# Design review of a nanobody against a bacterial transcriptional regulator

The starting design is a nanobody (VHH) that lies across several helices and loops of its target, the C-terminal part of a bacterial transcriptional regulatory protein.

Starting design: QVQLVETGGGLVQPGGSLRLSCTASGFNGDLNVMTWYRQAPGKQRELVAVIFVAENYPNYTDSVRGRFTISRDNTKNMVYLQMNSLKPEDTAVYYCNVNINTSWGQGTQVTVSS

Target: MNYSVDYQPEPEISINDLIICPCYRSVYLSDQHVSLTTKEFDLLYFLARHPGWALTKEQIYEAVWGEDSFGSCHTVENTIYRLRKKIEKNASSPEFIHTLIGYGYKFVAA

Predicted structure:
């Protein structure tokens, strides 16, 4: 007999003081809500689902902007810039989203 | 309303094999990224394997590299996970996901036990 909750709530991702709640598309930093655009949330969530994985700008672009966008890696760079301003205490020395020069980005490993 | 249906799980002895399947429907656009995750009791859901359509090249978490193979069927919107040389620590509910979808299916139970 199936006794478990048949629907499993989308698990939140928690790293230090950053909390990502996919069900509500909500992000909290130090218990305060962070207002993200749709693409900022999608990018953050995509990176956070791959903690410690080196992802190229092209891979990130495909995952977040994918099928309907004719864009460039500058779109990824600009979105990372805006996202860091919102979730990093010091965007020049980021805690969560690390730049891999000449390659792309990596989210902090748990 | 994306729908994900995982099948192919079961009970298997150590060293055995299983092939998991995932059917994705109800999404707009093309599949760009296909991912398998797993969740053991009391643990967080973890990434197992990913494949990006443009590169058509898979990547894996270290604990399954060389044993698991992710693949896809473009014509059927199907994602597969071939699991060989199964170990007790592979016991978990396995989930697939596609693109940046925040909904999940019910998963398929894989139990590896002697």
């Amino acid at each position: 007999m199936n006794y478990s909750v048949d629907y499993q709530p989308e698990p939140e991702i928690s790293i230090n003081d950053l909390i990502i709640c996919p069900c509500y598309r909500s992000v909290y930093l130090s218990d305060q809500h962070v207002s993200l655009t749709t693409k900022e949330f999608d990018l953050l969530y995509f990176l956070a689902r791959h903690p410690g994985w080196a992802l190229t700008k092209e891979q990130i672009y495909e995952a977040v902007w994918g099928e309907d966008s004719f864009g460039s890696c500058h779109t990824v760079e600009n979105t990372i810039y805006r996202l860091r301003k919102k979730i990093e205490k010091n965007a020049s020395s980021p805690e969560f989203i690390h730049t891999l020069i000449g390659y792309g980005y990596k989210f902090v490993a748990a | 309303q994306v729908q994900l249906v995982e099948t192919g799980g079961g009970l298997v002895q150590p060293g055995g094999s299983l092939r998991l399947s995932c059917t994705a429907s109800g999404f707009n656009g093309d599949l760009n990224v296909m991912t398998w995750y797993r969740q053991a009791p009391g643990k967080q859901r973890e990434l197992v394997a990913v494949i990006f359509v443009a590169e058509n090249y898979p990547n894996y978490t270290d604990s399954v590299r060389g044993r698991f193979t992710i693949s896809r069927d473009n014509t059927k919107n199907m994602v597969y996970l071939q699991m060989n040389s199964l170990k007790p620590e592979d016991t978990a509910v396995y989930y697939c996901n596609v693109n940046i979808n925040t909904s999940w299916g019910q998963g398929t139970q894989v139990t590896v036990s002697s």

All structures and outcomes here are expectations from a structure prediction model, not measurements, and real binding may differ. Numbering is sequential along each chain and follows no antibody scheme.

The binder's CDR3 places Ile100 against target Asp42, Phe46, Ala63 and Val64, and Thr102 against target Pro22 and Tyr45. In CDR2, Phe52 rests on target Phe46, Leu55 and Gln59, while CDR1 meets target Glu62 and Ala63. Binder Leu47, Val50 and Asn59 gather around target Trp53, and the framework's Tyr37 and Trp104 hydrogen-bond to target Arg49 and Glu10, respectively.

## Round 1: Glu55Leu

The CDR2 replacement Glu55Leu is predicted to bind better and is carried forward. Glutamate hydrogen-bonds to target Gln59. Leucine gives up that bond, lies against target Glu58 and Gln59, and bonds through its backbone to target Glu62. Removing a negative charge beside two target glutamates probably helps.

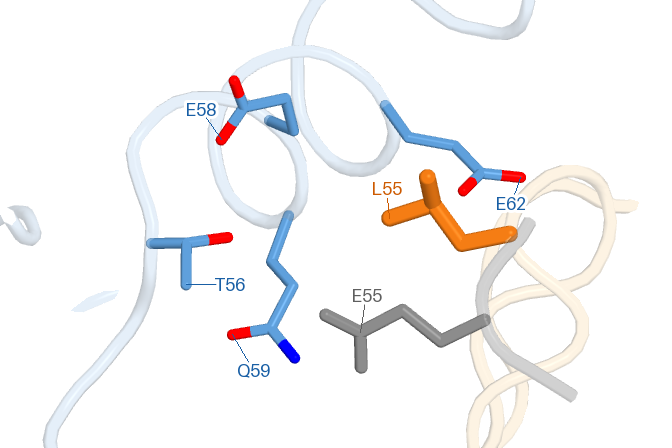
Glu55Leu, with the old side chain in gray, the new one in orange, and target Glu58, Gln59 and Glu62 in blue. Here and below, any dashes link polar atoms that lie close in one sampled model; some don't hold up in repeat predictions, and the text doesn't count them.

## Round 2: Ala54Leu and Thr102Phe

Together, Ala54Leu and Thr102Phe leave predicted binding about the same, and neither is kept. In CDR2, Leu54 retains a backbone bond to target Glu62 and adds packing against Glu62, Glu67 and Asp68. Binder Phe102 extends past target Pro22 and Tyr45 to Arg25 and Phe41. Contacts lost elsewhere, including binder Tyr37's packing with target Arg49, may offset the extra surface.

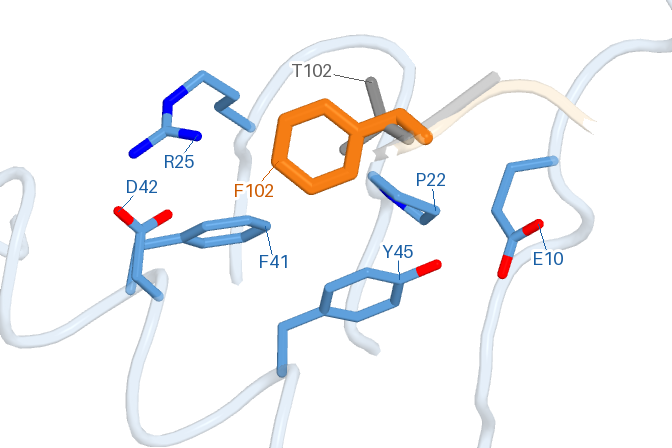
Thr102Phe with target Pro22, Arg25, Phe41 and Tyr45.

## Round 3: Thr102Asp

Thr102Asp brings a large predicted loss and is dropped. Threonine sits against target Pro22 and Tyr45, whereas the aspartate variant cannot be placed reliably. A carboxylate is plausibly costly on this largely nonpolar patch, especially with target Glu10 nearby.

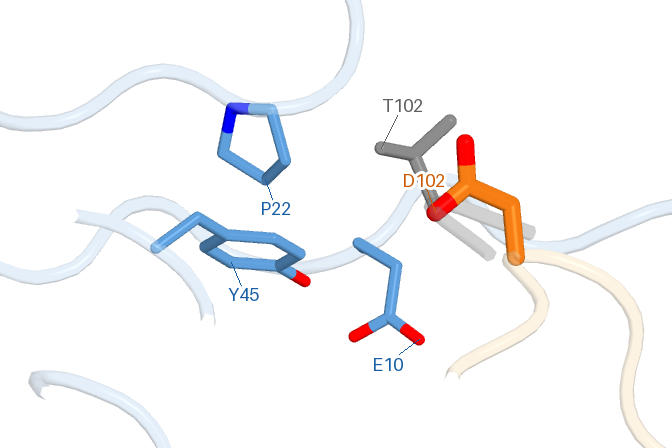
Thr102Asp with target Glu10, Pro22 and Tyr45.

## Round 4: Val50Lys and Leu55Val

The calculation strongly disfavors Val50Lys with Leu55Val, so both are discarded. In the best design so far, Val50 touches target Trp53 and binder Leu55 lies along target Glu58 and Gln59. The variant has no dependable binding arrangement. Burying lysine beside the tryptophan could be responsible, as could valine's shorter reach, but the round does not separate them.

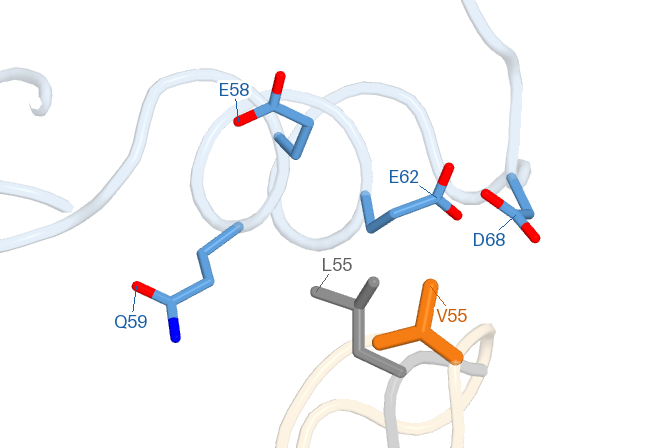
Leu55Val with target Glu58, Gln59 and Glu62.

## Round 5: Asn97Ser and Asn101Asp

With Asn97Ser and Asn101Asp in CDR3, the design is predicted to bind worse, and the pair is set aside. Both asparagines only graze target Arg49, while the serine and the aspartate's backbone each hydrogen-bond to it. Binder Ile100 loses touch with target Ala63. These contacts do not readily explain the result, a reminder that added hydrogen bonds need not improve a design.

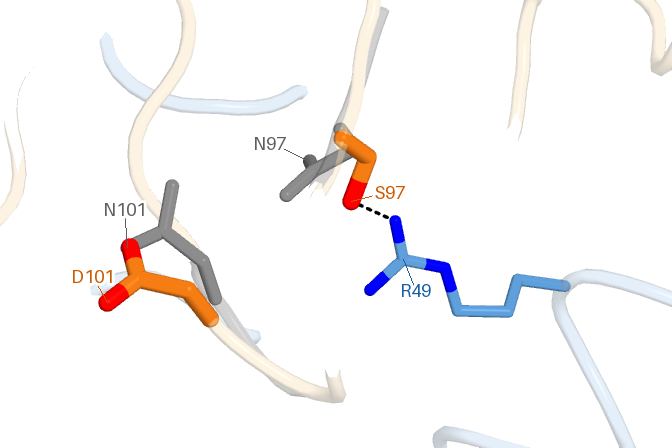
Asn97Ser and Asn101Asp with target Arg49.

## Round 6: Asn32Arg and Asn97Trp

Asn32Arg and Asn97Trp give a predicted gain, and both join the best design so far. In CDR1, Arg32 keeps asparagine's contacts with target Glu62 and Gly66 and adds hydrogen bonds to the backbone of Glu62 and Ala63. Exposed carbonyls near the end of a helix are natural partners for arginine.

Binder Trp97 spreads over target Tyr45, Phe46, Arg49 and His50, an aromatic-rich surface that asparagine hardly reaches. Binder Thr35, Tyr37 and Asn101 also gain hydrogen bonds. Either replacement could contribute to the outcome.

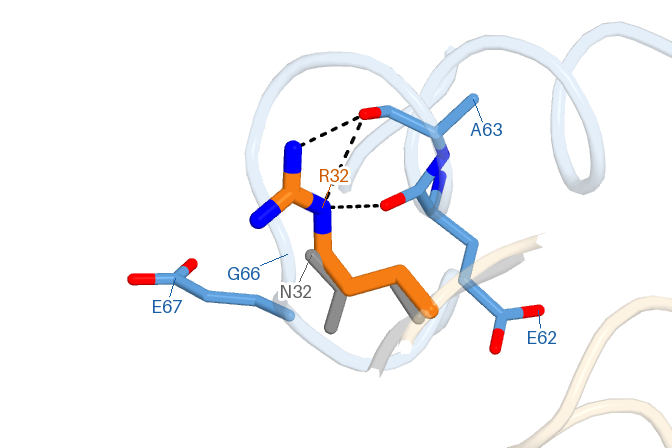
Asn32Arg with target Glu62, Ala63 and Gly66.

## Round 7: Phe52Lys

Phe52Lys is predicted to bind far worse, so phenylalanine stays in CDR2. Its ring lies against target Phe46, Gln59 and Glu62, and with lysine the model finds no trustworthy placement for the binder. The likely cost is trading a flat hydrophobic surface for a charge that needs water.

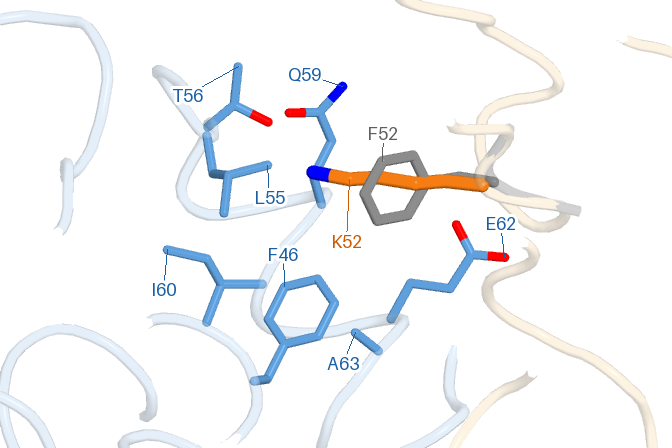
Phe52Lys laid onto the earlier design's pose, with target Phe46, Gln59 and Glu62.

## Round 8: Asn101Glu

The calculation is essentially indifferent to Asn101Glu, which is not retained. Both residues hydrogen-bond to target Tyr45 through their backbone. This CDR3 side chain appears to have little part in the interface, which would explain why it tolerates a charge.

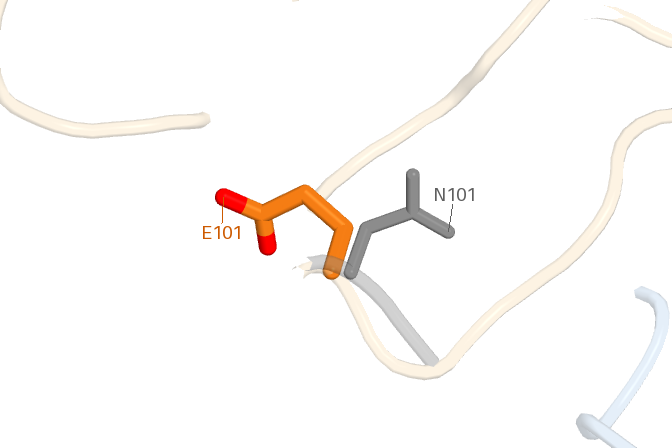
Asn101Glu, with no target residue close enough to be drawn.

## Round 9: Ile100Leu

Ile100Leu is favored by the calculation and is kept. Both isomers contact target Asp42, Tyr45 and Phe46. Leucine lets go of target Val64, while binder Thr102 regains a contact with target Tyr45. Moving the side chain's branch away from the backbone may let CDR3 settle more comfortably against the helix.

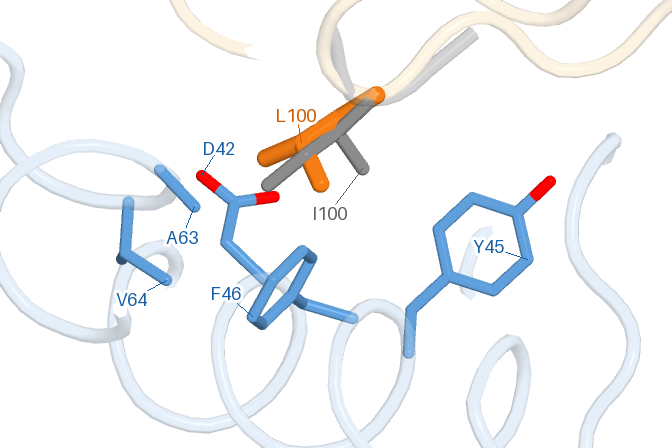
Ile100Leu with target Asp42, Tyr45, Phe46 and Val64.

## Round 10: Trp97Asn and Thr102Ile

A predicted loss follows Trp97Asn with Thr102Ile, and neither is adopted. Asparagine leaves only a faint contact with target Arg49 where tryptophan covers a broad patch, and the bonds from binder Thr35 to target His50 and from binder Tyr37 to the Arg49 backbone disappear. Binder Ile102 adds contact with target Cys23 but lacks threonine's backbone bond to target Glu10. The missing ring is the likelier cause, though it is not isolated here.

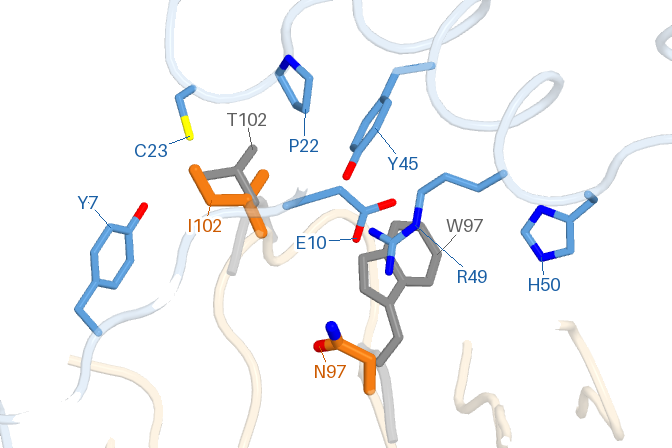
Trp97Asn and Thr102Ile with target Glu10, Pro22, Cys23, Tyr45, Arg49 and His50.

## Round 11: Ala54His

Ala54His makes no appreciable difference to predicted binding, so alanine remains. Histidine preserves the backbone bond to target Glu62 and leans on Glu62 and Glu67. As in round 2, more bulk on this acidic edge seems to earn little.

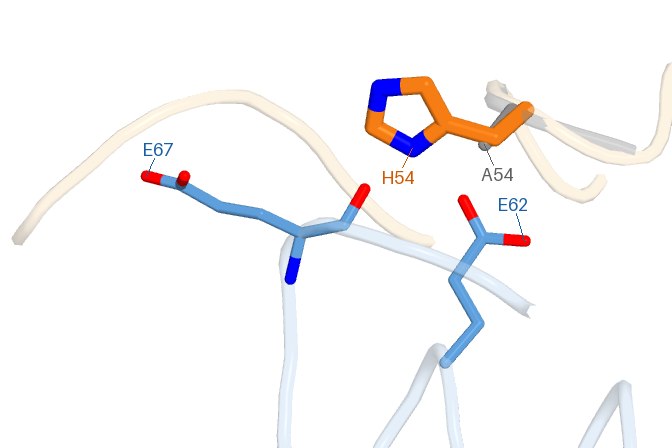
Ala54His with target Glu62 and Glu67.

## Round 12: Asn59Gly and Leu100Thr

Combining Asn59Gly and Leu100Thr produces a large predicted loss, and both are rejected. Glycine in CDR2 all but loses asparagine's contact with target Trp53. Threonine only skims target Asp42, Tyr45 and Ala63 and no longer reaches Phe46, while binder Asn101 loses its backbone bond to target Tyr45. Two patches are thinned at once, and either could account for the loss.

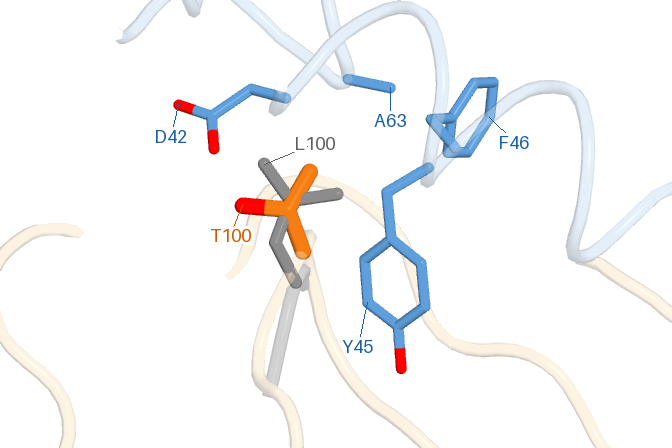
Leu100Thr with target Asp42, Tyr45, Phe46 and Ala63.

## Round 13: Tyr57Phe

Predicted binding holds about level with Tyr57Phe, which is not carried forward. Removing the hydroxyl turns this CDR2 residue's glancing contact with target Gln59 into closer packing, apparently too peripheral to matter.

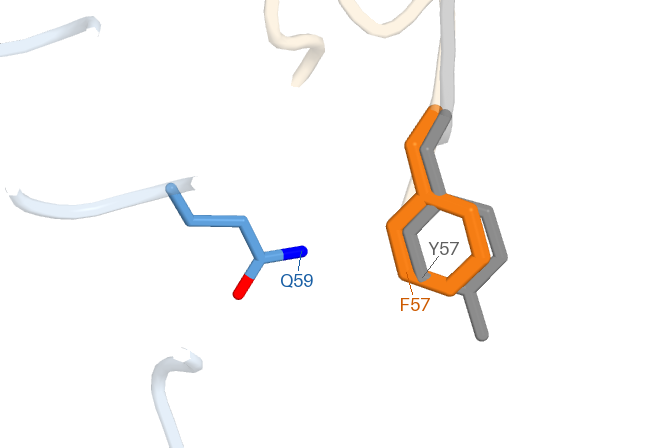
Tyr57Phe with target Gln59.

## Round 14: Ala54Gln and Thr102Pro

The variant with Ala54Gln and Thr102Pro is predicted to bind better and becomes the best design so far. Glutamine keeps the backbone bond to target Glu62 and also rests against that residue. Proline preserves the backbone pairing with target Glu10 and the contact with Pro22, while exchanging Tyr45 for Cys23.

Nearby, binder Ser103 gains a backbone bond to target Arg49, and binder Trp104 loses its bond to target Glu10. Proline may hold CDR3 in a suitable shape, although the gain belongs to the pair.

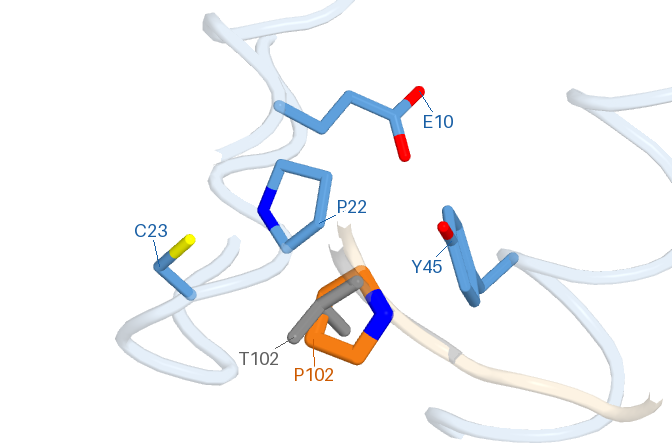
Thr102Pro with target Glu10, Pro22, Cys23 and Tyr45.

## Round 15: Asp30Pro

Asp30Pro is neither favored nor disfavored, and is left out. The CDR1 aspartate has no consistent partner on the target, whereas proline reaches target Glu67. This is another added contact at the acidic edge with no evident benefit.

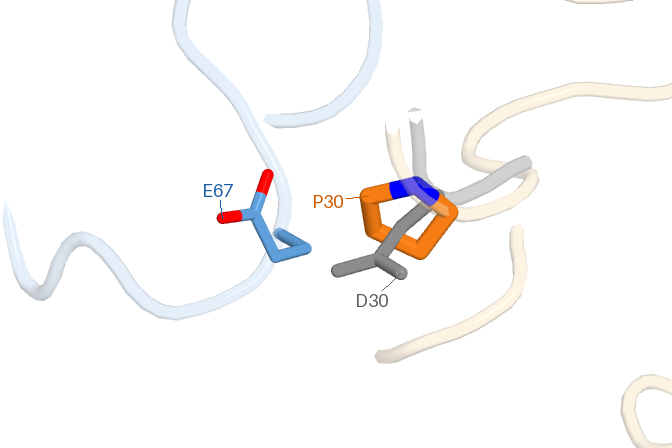
Asp30Pro with target Glu67.

## Round 16: Trp97Asn

On its own, Trp97Asn is strongly disfavored by the calculation, so tryptophan stays. Packing across target Tyr45, Phe46, Arg49 and His50 shrinks to a brush with Arg49. The hydrogen bonds from binder Thr35 and Tyr37 vanish again, and binder Val33 parts from target Phe46. This isolates the tryptophan's importance and suggests that it also helps seat its neighbors.

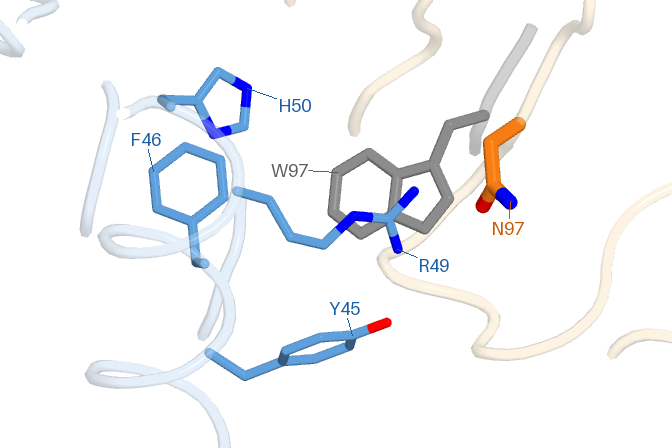
Trp97Asn with target Tyr45, Phe46, Arg49 and His50.

## Round 17: Pro102Tyr

Pro102Tyr is predicted to bind worse and is not kept. Tyrosine lies against target Pro22 and Tyr45 and hydrogen-bonds to Arg25. It gives up proline's contact with target Cys23 and backbone pairing with Glu10, and binder Ser103 loses its bond to target Arg49. Loop geometry seems to matter more here than side-chain reach.

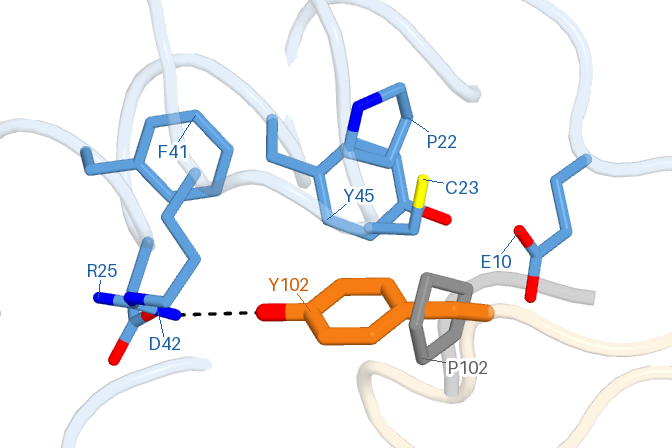
Pro102Tyr with target Glu10, Pro22, Cys23, Arg25 and Tyr45.

## Round 18: Asn28Thr and Gln54Arg

Asn28Thr with Gln54Arg yields no clear predicted change, and neither is taken up. Position 28 in CDR1 makes no lasting target contact with either residue. Binder Arg54 keeps the contacts with target Glu62 and adds a salt bridge to Asp68. Such bridges often contribute little when exposed, because water competes for both charges, and that may apply here.

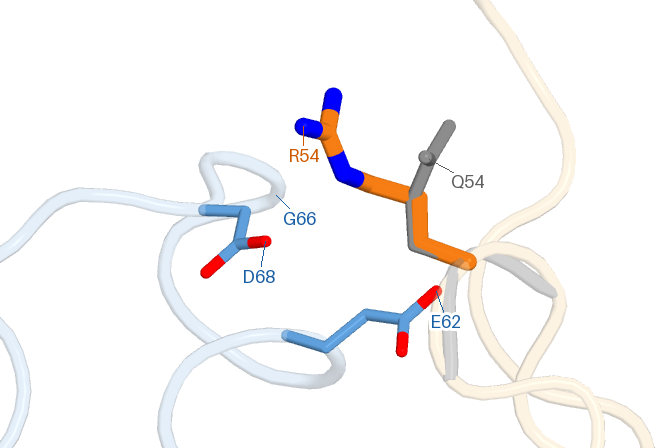
Gln54Arg with target Glu62, Gly66 and Asp68.

## The resulting design and what the target favors

The best design overall comes from round 14 and carries Asn32Arg, Ala54Gln, Glu55Leu, Asn97Trp, Ile100Leu and Thr102Pro. It is predicted to bind far better than the starting design, and its interface is modelled with confidence.

Final design: QVQLVETGGGLVQPGGSLRLSCTASGFNGDLRVMTWYRQAPGKQRELVAVIFVQLNYPNYTDSVRGRFTISRDNTKNMVYLQMNSLKPEDTAVYYCWVNLNPSWGQGTQVTVSS

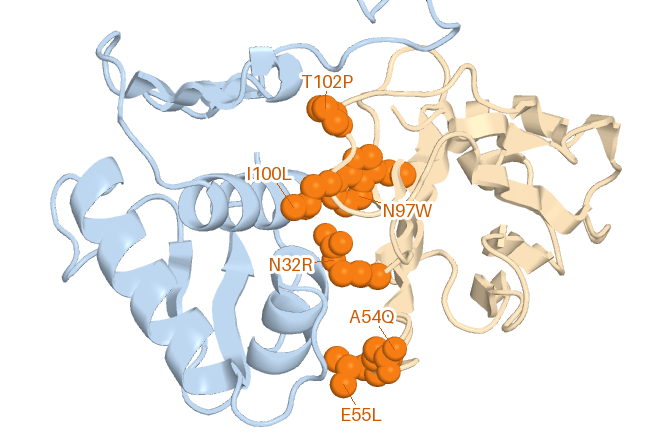
The whole final complex, with the target in pale blue, the binder in pale orange, and side chains that differ from the start as orange spheres.

The predictions favor hydrophobic coverage of the target surface around Tyr45 and Phe46. On the binder, this means a large aromatic at 97, phenylalanine at 52, and leucine in preference to isoleucine at 100, each supported by a single replacement. Leucine is also preferred to glutamate at binder position 55, beside target Glu58 and Glu62.

Around this core, the calculation favors proline at binder position 102, with its backbone paired to target Glu10. Binder Arg32 appears to suit the backbone of target Glu62 and Ala63, and binder Val50 and Asn59 seem worth preserving against target Trp53, though the evidence for these three comes only from paired replacements. Binder positions 30, 54, 57 and 101 tolerate changes with little predicted effect.

The predictions argue against lysine at binder position 52, asparagine at 97, and aspartate at 102 or tyrosine in place of its proline. Lysine at 50 and threonine at 100 are also suspect, with less certainty. Overall, they favor close nonpolar packing at the center and intact backbone hydrogen bonds over extra contacts at the acidic edge.